Substitutions in a minibinder directed at a general stress protein

The binder covers a surface of the general stress protein where a partly hydrophobic helix meets a polar loop, beside a cluster of glutamates. All structures and binding effects described here are computed and await experimental testing.

The target sequence is: MQWKNITNPEQVSEIQQQEGYSLIFKHSTRCSVSSMAKRRFEMDWSVIPENTRLYFLDLISYRAISAQIADTFQVQHESPQILVVKNGDCILDASHSDISAEEVAEVINNN

The starting minibinder, 77 residues in three helices, is: SPPSYEEQLAFLREEARRSRHPAVRRYIARLIERLEARGPRRAGERFRRHLEFLEVFARDHGVELSERYARMRRRVQ

Predicted structure:
């Protein structure tokens, strides 16, 4: 599995319009807590269904896009944060130590 | 033996009360809110992760956590 970087606003619109599941991981590249959350998620991410699209946002470089994601999916911004989007709707958001690949997989498999 | 959900909350509430660093106190308060929002289901896994993240956050702020924290950390490992 590999992250696809979000670097432009059109990608957020595409995620909102796509069928199926997308994950958006908002990461602050200079924050130890955010780095630990990302590393721990990646260690277990084989449990994520293979047809899931994996998106990564660098919060240091793309603050305007971070705000767009929060507005588009109606989720309060946090850092680090993961959003699970199903058919354009956010069905789970989690931040910091609540970010778990197993819980994300459980939500995907049960919806 | 692992701490119960009630012990987890009591532990974090006391750590927040004892902390002299405002940012660390606020971080612990958010951990308490997260535990309360999710309830007792899988709370042991969340609590262990919360302590790991608290340790990193405190270190980034130059804050030493208590011996009481160290004992709980060992208990949940």
């Amino acid at each position: 599995m590999q992250w696809k970087n979000i670097t432009n606003p059109e990608q957020v619109s595409e995620i909102q319009q796509q069928e199926g599941y997308s994950l958006i991981f908002k990461h602050s590249t200079r924050c130890s807590v955010s780095s630990m959350a990302k590393r721990r998620f990646e260690m277990d991410w084989s449990v994520i269904p293979e047809n899931t699209r994996l998106y990564f946002l660098d919060l240091i470089s793309y603050r305007a896009i971070s705000a767009q994601i929060a507005d588009t999916f109606q989720v309060q911004h946090e850092s680090p944060q993961i959003l699970v989007v199903k058919n354009g709707d956010c069905i789970l958001d989690a931040s910091h130590s609540d970010i778990s690949a197993e819980e994300v997989a459980e939500v995907i498999n049960n919806n | 033996s692992p701490p119960s959900y009630e012990e987890q909350l009591a532990f974090l509430r006391e750590e927040a009360r004892r902390s002299r660093h405002p940012a660390v106190r606020r971080y612990i308060a958010r951990l308490i809110e997260r535990l309360e929002a999710r309830g007792p289901r899988r709370a042991g896994e969340r609590f262990r992760r919360h302590l790991e993240f608290l340790e990193v956050f405190a270190r980034d702020h130059g804050v030493e956590l208590s011996e009481r924290y160290a004992r709980m950390r060992r208990r949940v490992q």

Each design modifies the best sequence so far, called the template. Residues belong to the binder unless assigned to the target.

Design 1 changes Arg18 to Leu and Arg59 to Ala, where neither arginine has a stable target contact. The pair is predicted to be neutral. The replacements also stay off the interface, which probably explains the tolerance.

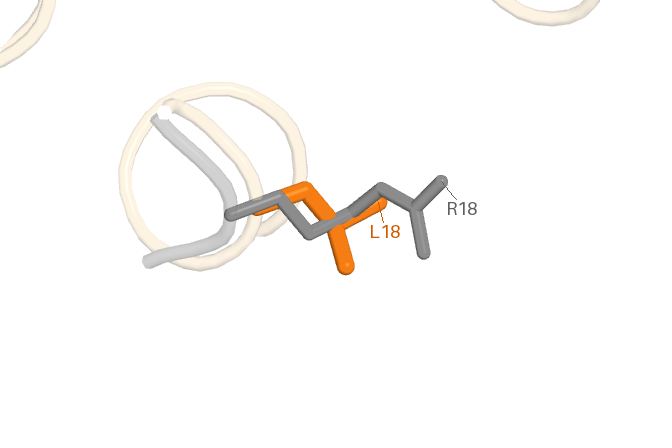
Arg18 to Leu, with the old side chain gray and the new orange; target residues, blue in close-ups, are too distant to appear. Dashes in these pictures mark polar contacts in a single prediction; the text goes by what most predictions agree on, which may be fewer bonds.

Design 2 changes Leu31 to Phe in helix 2, where leucine grazes target Ser97. The modelled interaction gets much stronger, and this becomes the template. Phe31 lightly touches target Ser97 and Asp98. Arg38 gains a salt bridge to target Asp98 and Arg49 a hydrogen bond to the target Ile99 backbone, while Arg34 leaves target Glu78, Ser95 and His96. The larger ring may help by repositioning its neighbours.

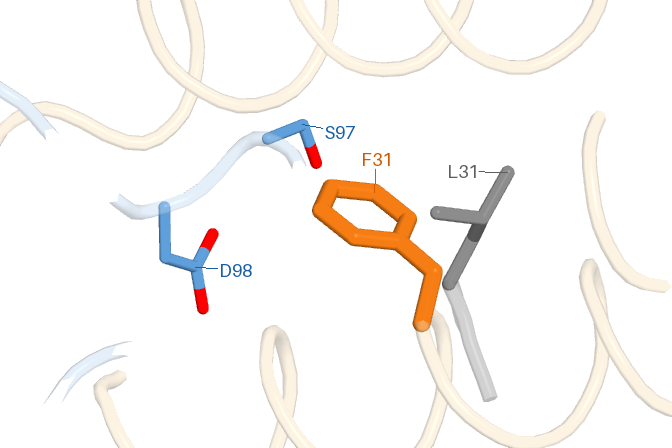
Leu31 to Phe beside target Ser97 and Asp98.

In design 3, Glu36 to Ile alters a helix 2 residue with no persistent target partner. It is predicted to be highly deleterious, leaving no reliable binding pose. The contacts do not explain this.

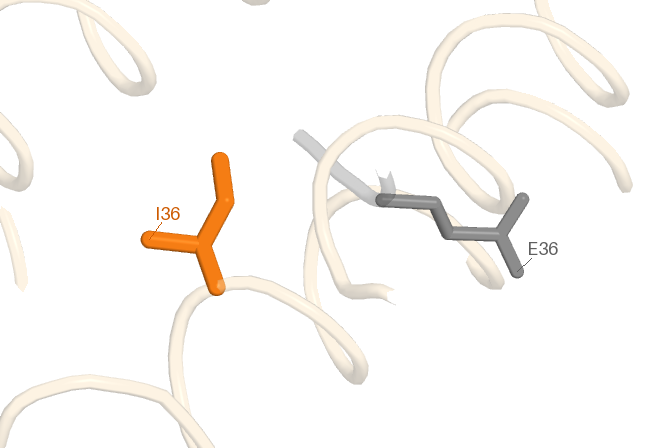
Glu36 to Ile overlaid on the template pose, with no target residue nearby.

Design 4 combines Arg49 to Gln and Phe53 to Val in helix 3. Arg49 hydrogen-bonds to the target backbone at Ser97 and Ile99, and Phe53 nestles among target Val33, Met36, Ala37, His96 and Ser97. The design is far inferior by the score and cannot be placed confidently. Both shorter side chains may fail to reach their partners.

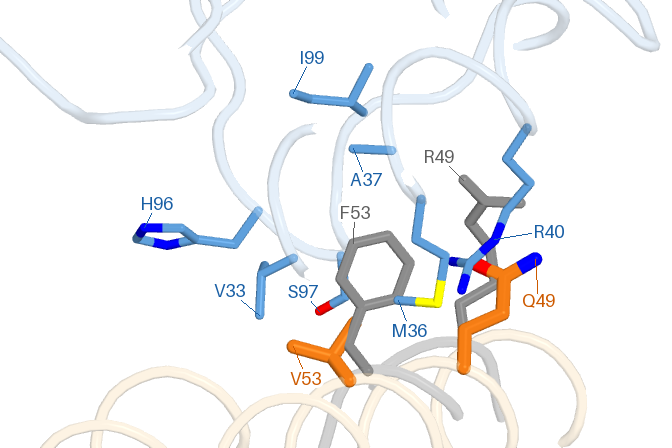
Arg49 to Gln and Phe53 to Val among target Val33, Met36, His96, Ser97 and Ile99.

Design 5 changes Tyr27 to Gln in helix 2, removing a ring that rests against and hydrogen-bonds to target His96. This is predicted to impair binding severely. Gln27 makes no lasting contact, and although Arg30 now engages that histidine, it apparently cannot replace the tyrosine.

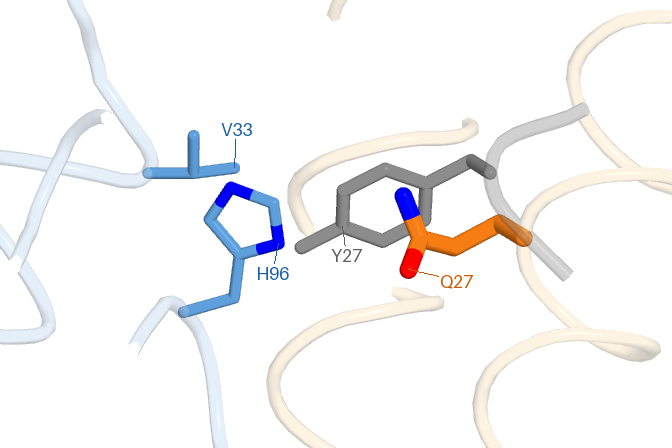
Tyr27 to Gln with target Val33 and His96.

In design 6, His50 to Tyr enlarges a helix 3 residue that brushes target Ser97. The modelled interaction gets much weaker. Tyr50 packs against target Ser97 and hydrogen-bonds to target Asp98, but Arg49 loses its bond to target Ile99. Despite adding contacts, the bulkier ring may disturb the fit against this loop.

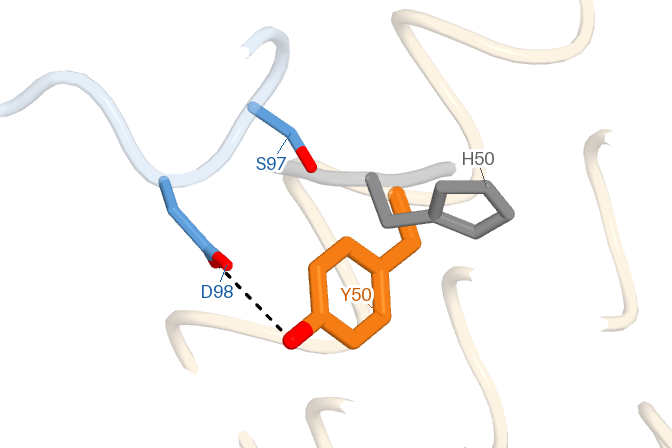
His50 to Tyr beside target Ser97 and Asp98.

Design 7 pairs Phe31 to Tyr with Glu52 to Lys. Phe31 skims target Ser97 and Asp98, and Glu52 in helix 3 forms a salt bridge with target Arg40. The combination is predicted to be harmless, and the template stands. Tyr31 keeps the light contacts, and Lys52 lies against target Met36. A new bridge from Arg46 to target Glu103 may offset losing both the old bridge and the Arg49 bond to target Ile99.

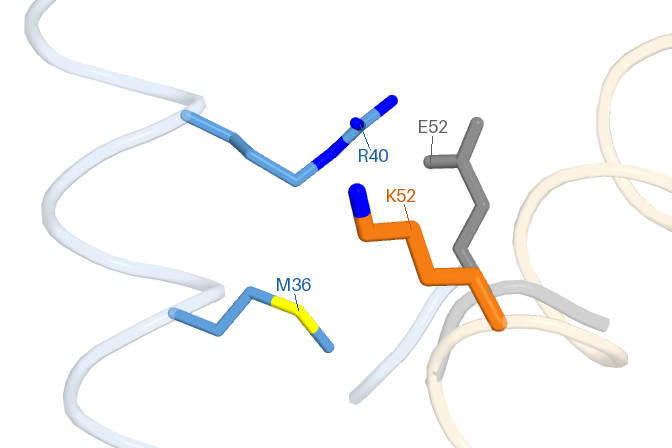
Glu52 to Lys with target Met36 and Arg40.

Design 8 changes Arg41 to Lys and Asp60 to Arg. The loop residue Arg41 pairs with target Glu106, while Asp60 in helix 3 hydrogen-bonds to target Ser32. The result is predicted to be very harmful. Lys41 keeps its bridge, but Arg60 only grazes target Cys31 and Ser32, making it the likelier cause. Tyr27 and Arg49 also lose hydrogen bonds.

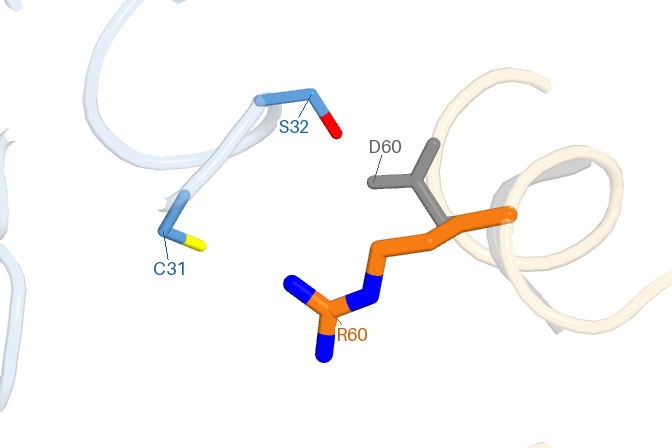
Asp60 to Arg near target Cys31 and Ser32.

Design 9 changes Phe53 to Arg, replacing the ring between the target's helix and loop. It is far inferior by the score, with no dependable pose. Burying a charge in this partly nonpolar site is probably costly.

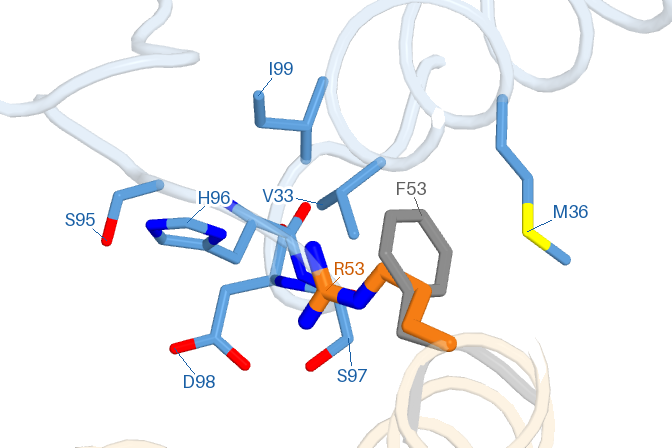
Phe53 to Arg overlaid on the template pose, with target Val33, Met36, His96 and Ser97.

Design 10 combines Arg30 to His with His50 to Tyr, whose original residues lightly touch target Glu78 and Ser97, respectively. It is predicted to be strongly deleterious, and its placement is uncertain. Given design 6, Tyr50 may suffice to explain this.

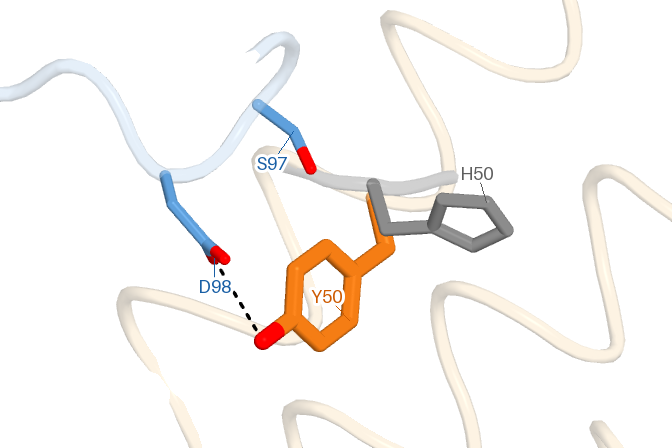
His50 to Tyr with target Ser97 and Asp98.

In design 11, Arg34 to Lys and Arg49 to His alter a salt bridge to target Asp98 and the bonds to the target loop backbone. Predicted binding is greatly impaired. Lys34 merely rests against target Asp98, which Arg38 also stops bridging, and His49 lies against target Arg40. Both replacements probably lack arginine's reach and hydrogen-bonding capacity.

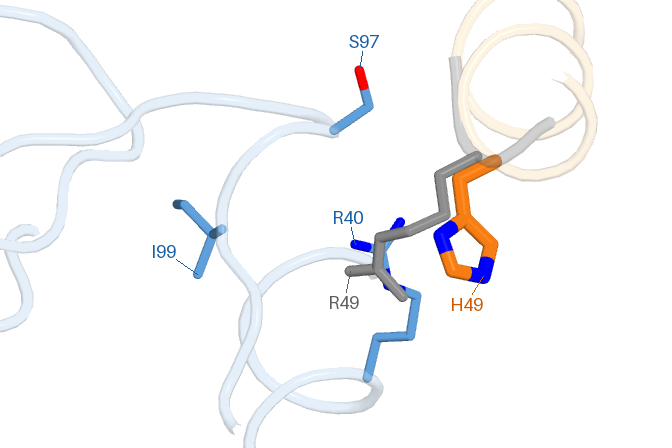
Arg49 to His with target Arg40, Ser97 and Ile99.

Design 12 changes Phe31 to Val and Phe57 to Leu. The first ring skims the target loop, and the second, in helix 3, covers target Val33. The pair is predicted to be very harmful and yields no trustworthy pose. Lost hydrophobic bulk at either site could be responsible.

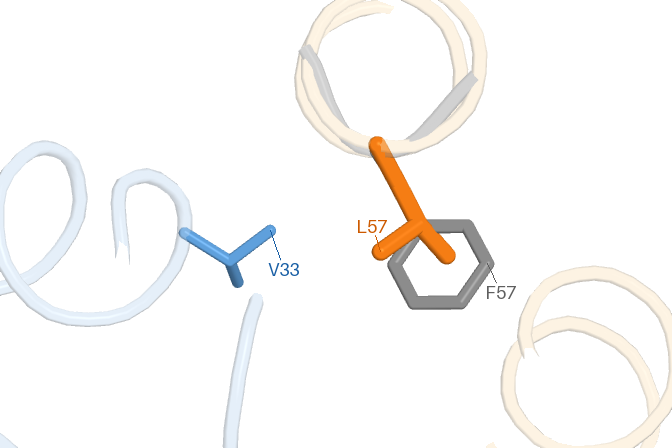
Phe57 to Leu beside target Val33.

Design 13 makes the substitutions Arg46 to Lys and Arg49 to Tyr. Arg46 brushes target Ser97 and Asp98, near the backbone held by Arg49. The modelled interaction weakens markedly. Lys46 hydrogen-bonds to target Ser100, and Tyr49 packs against target Arg40 and Ser97. These contacts seemingly cannot make up for the lost backbone bonds, Tyr27 hydrogen bond and bridges to target Glu106.

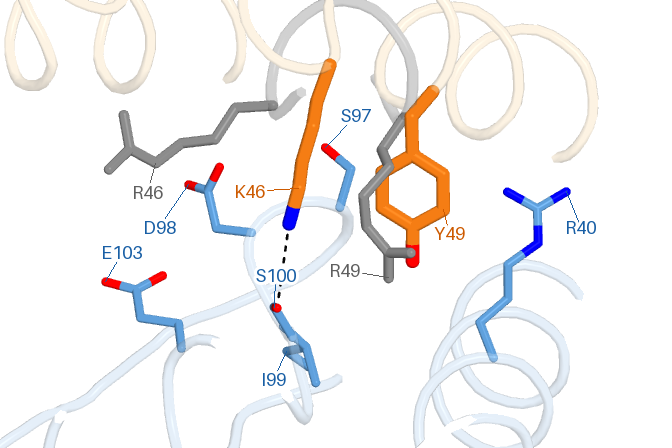
Arg46 to Lys and Arg49 to Tyr with target Arg40, Ser97, Asp98 and Ser100.

In design 14, Phe53 to Tyr adds a hydroxyl to the ring spanning the target's helix and loop. It is predicted to be neutral and is not retained. Tyr53 keeps the same packing and hydrogen-bonds to the target Ala37 backbone, suggesting that the ring's fit matters more than the added bond.

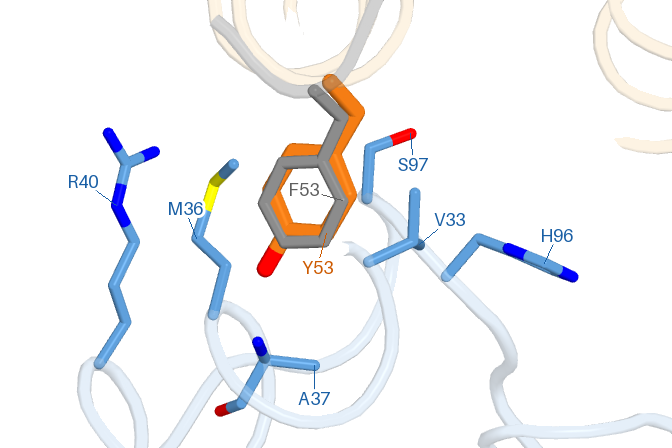
Phe53 to Tyr among target Val33, Met36, Ala37, His96 and Ser97.

Design 15 couples Arg41 to Met, at the bridge to target Glu106, with Phe53 to Trp at the same packing site. It is far inferior by the score, and no pose is well defined. The lost charge, the larger ring or both may be responsible.

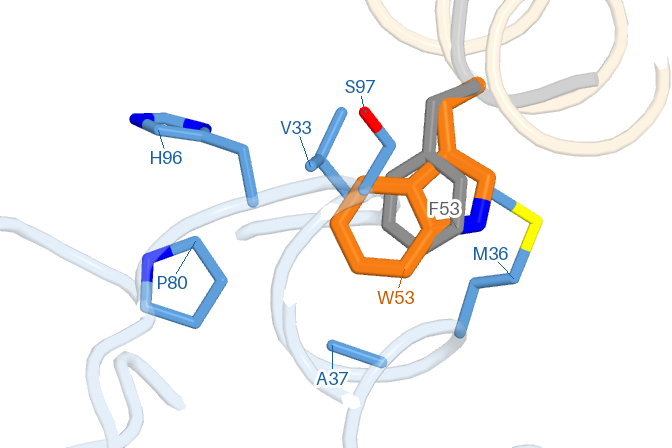
Phe53 to Trp among target Val33, Met36, Pro80 and His96.

Design 16 changes Tyr27 to Phe, at the target His96 contact, and Val56 to Arg, where helix 3 meets target Ser32 and Met36. This is predicted to impair binding greatly. Phe27 leaves the histidine and only grazes target Val33, while Arg56 retains target Met36 but approaches target Arg39. The missing hydroxyl and charge repulsion are both plausible causes.

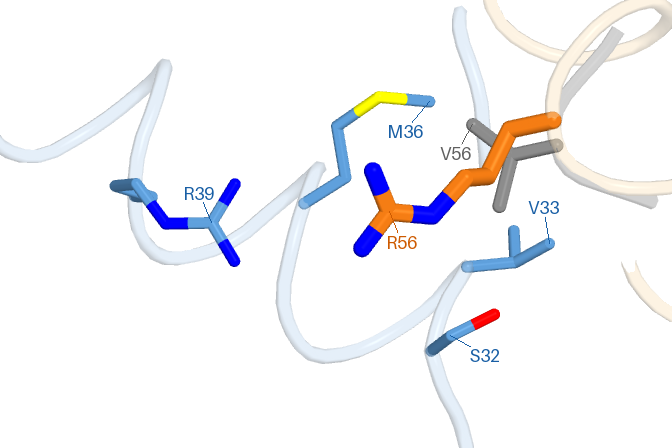
Val56 to Arg with target Ser32, Val33, Met36 and Arg39.

Design 17 changes Gln8 to Ala in helix 1 and Pro40 to Arg in the loop after helix 2, where neither residue has a stable target contact. The pair is predicted to be beneficial and becomes the template. Neither replacement engages the target steadily, but Arg42 now packs against target Glu103 and Arg46 bridges to it. Altered loop geometry or added positive charge may help, though neither substitution is tested alone.

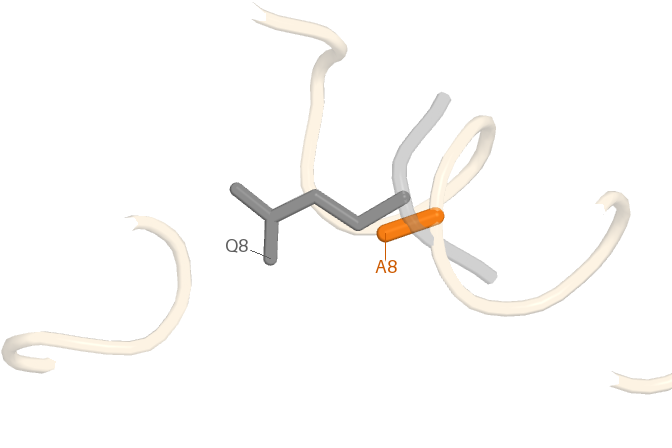
Gln8 to Ala, with no target residue close enough to draw.

Design 18 combines Arg38 to Met with Arg49 to Lys. Arg38 in helix 2 now lies against target Asp98 and bridges to target Glu103, while Arg49 holds the target loop backbone. The modelled interaction gets much weaker. Lys49 preserves the backbone bonds, but Met38 disengages and Arg41 loses target Glu106, so weaker charge pairing is a likely cause.

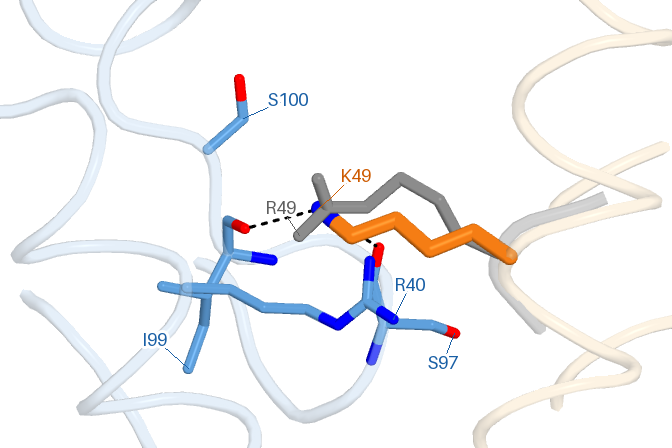
Arg49 to Lys with target Arg40, Ser97, Ile99 and Ser100.

Design 19 changes Phe53 to Trp and Val56 to Met, enlarging neighbours that share target Val33 and Met36. It is predicted to be highly deleterious. Trp53 loses target Met36, the only partner Met56 keeps, and Tyr27 and Arg49 lose hydrogen bonds. The extra bulk probably shifts the binder.

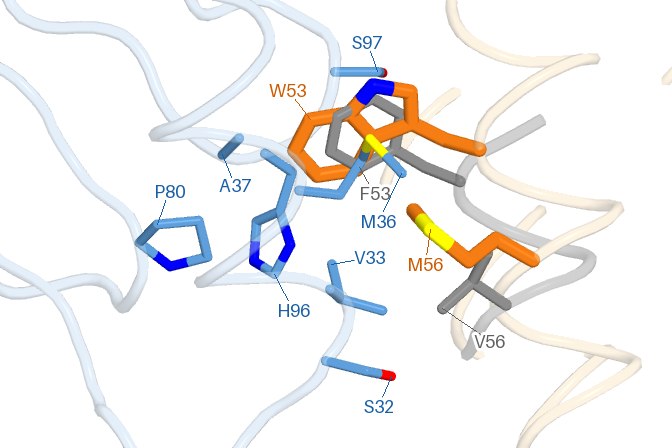
Phe53 to Trp and Val56 to Met among target Ser32, Val33, Met36 and His96.

Design 17 is the best overall, carrying Gln8 to Ala, Leu31 to Phe and Pro40 to Arg, and is far superior to the start by the score. Its sequence is: SPPSYEEALAFLREEARRSRHPAVRRYIARFIERLEARGRRRAGERFRRHLEFLEVFARDHGVELSERYARMRRRVQ

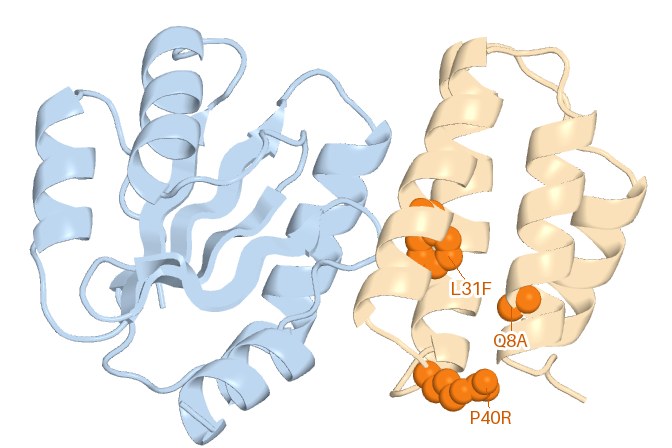
The final complex, with the target pale blue, the binder pale orange and the substituted side chains as orange spheres.

The predictions favor a closely fitted hydrophobic centre: Phe or Tyr at binder position 53, with Val56 and Phe57 against the target helix. Along the target loop they favor Tyr27 on the histidine, an aromatic ring at 31, His over Tyr at 50, and a long hydrogen-bond donor at 49. Arginines at 34, 38, 41, 42 and 46 complement target Asp98, Glu102, Glu103 and Glu106, and Asp60 suits target Ser32. Evidence for these charged residues, and for positions 49, 56 and 57, comes only from contacts and paired substitutions. The predictions disfavor charge or excess bulk at the centre and the loss of interface arginines, and they advise caution even at positions without target contacts, such as Glu36.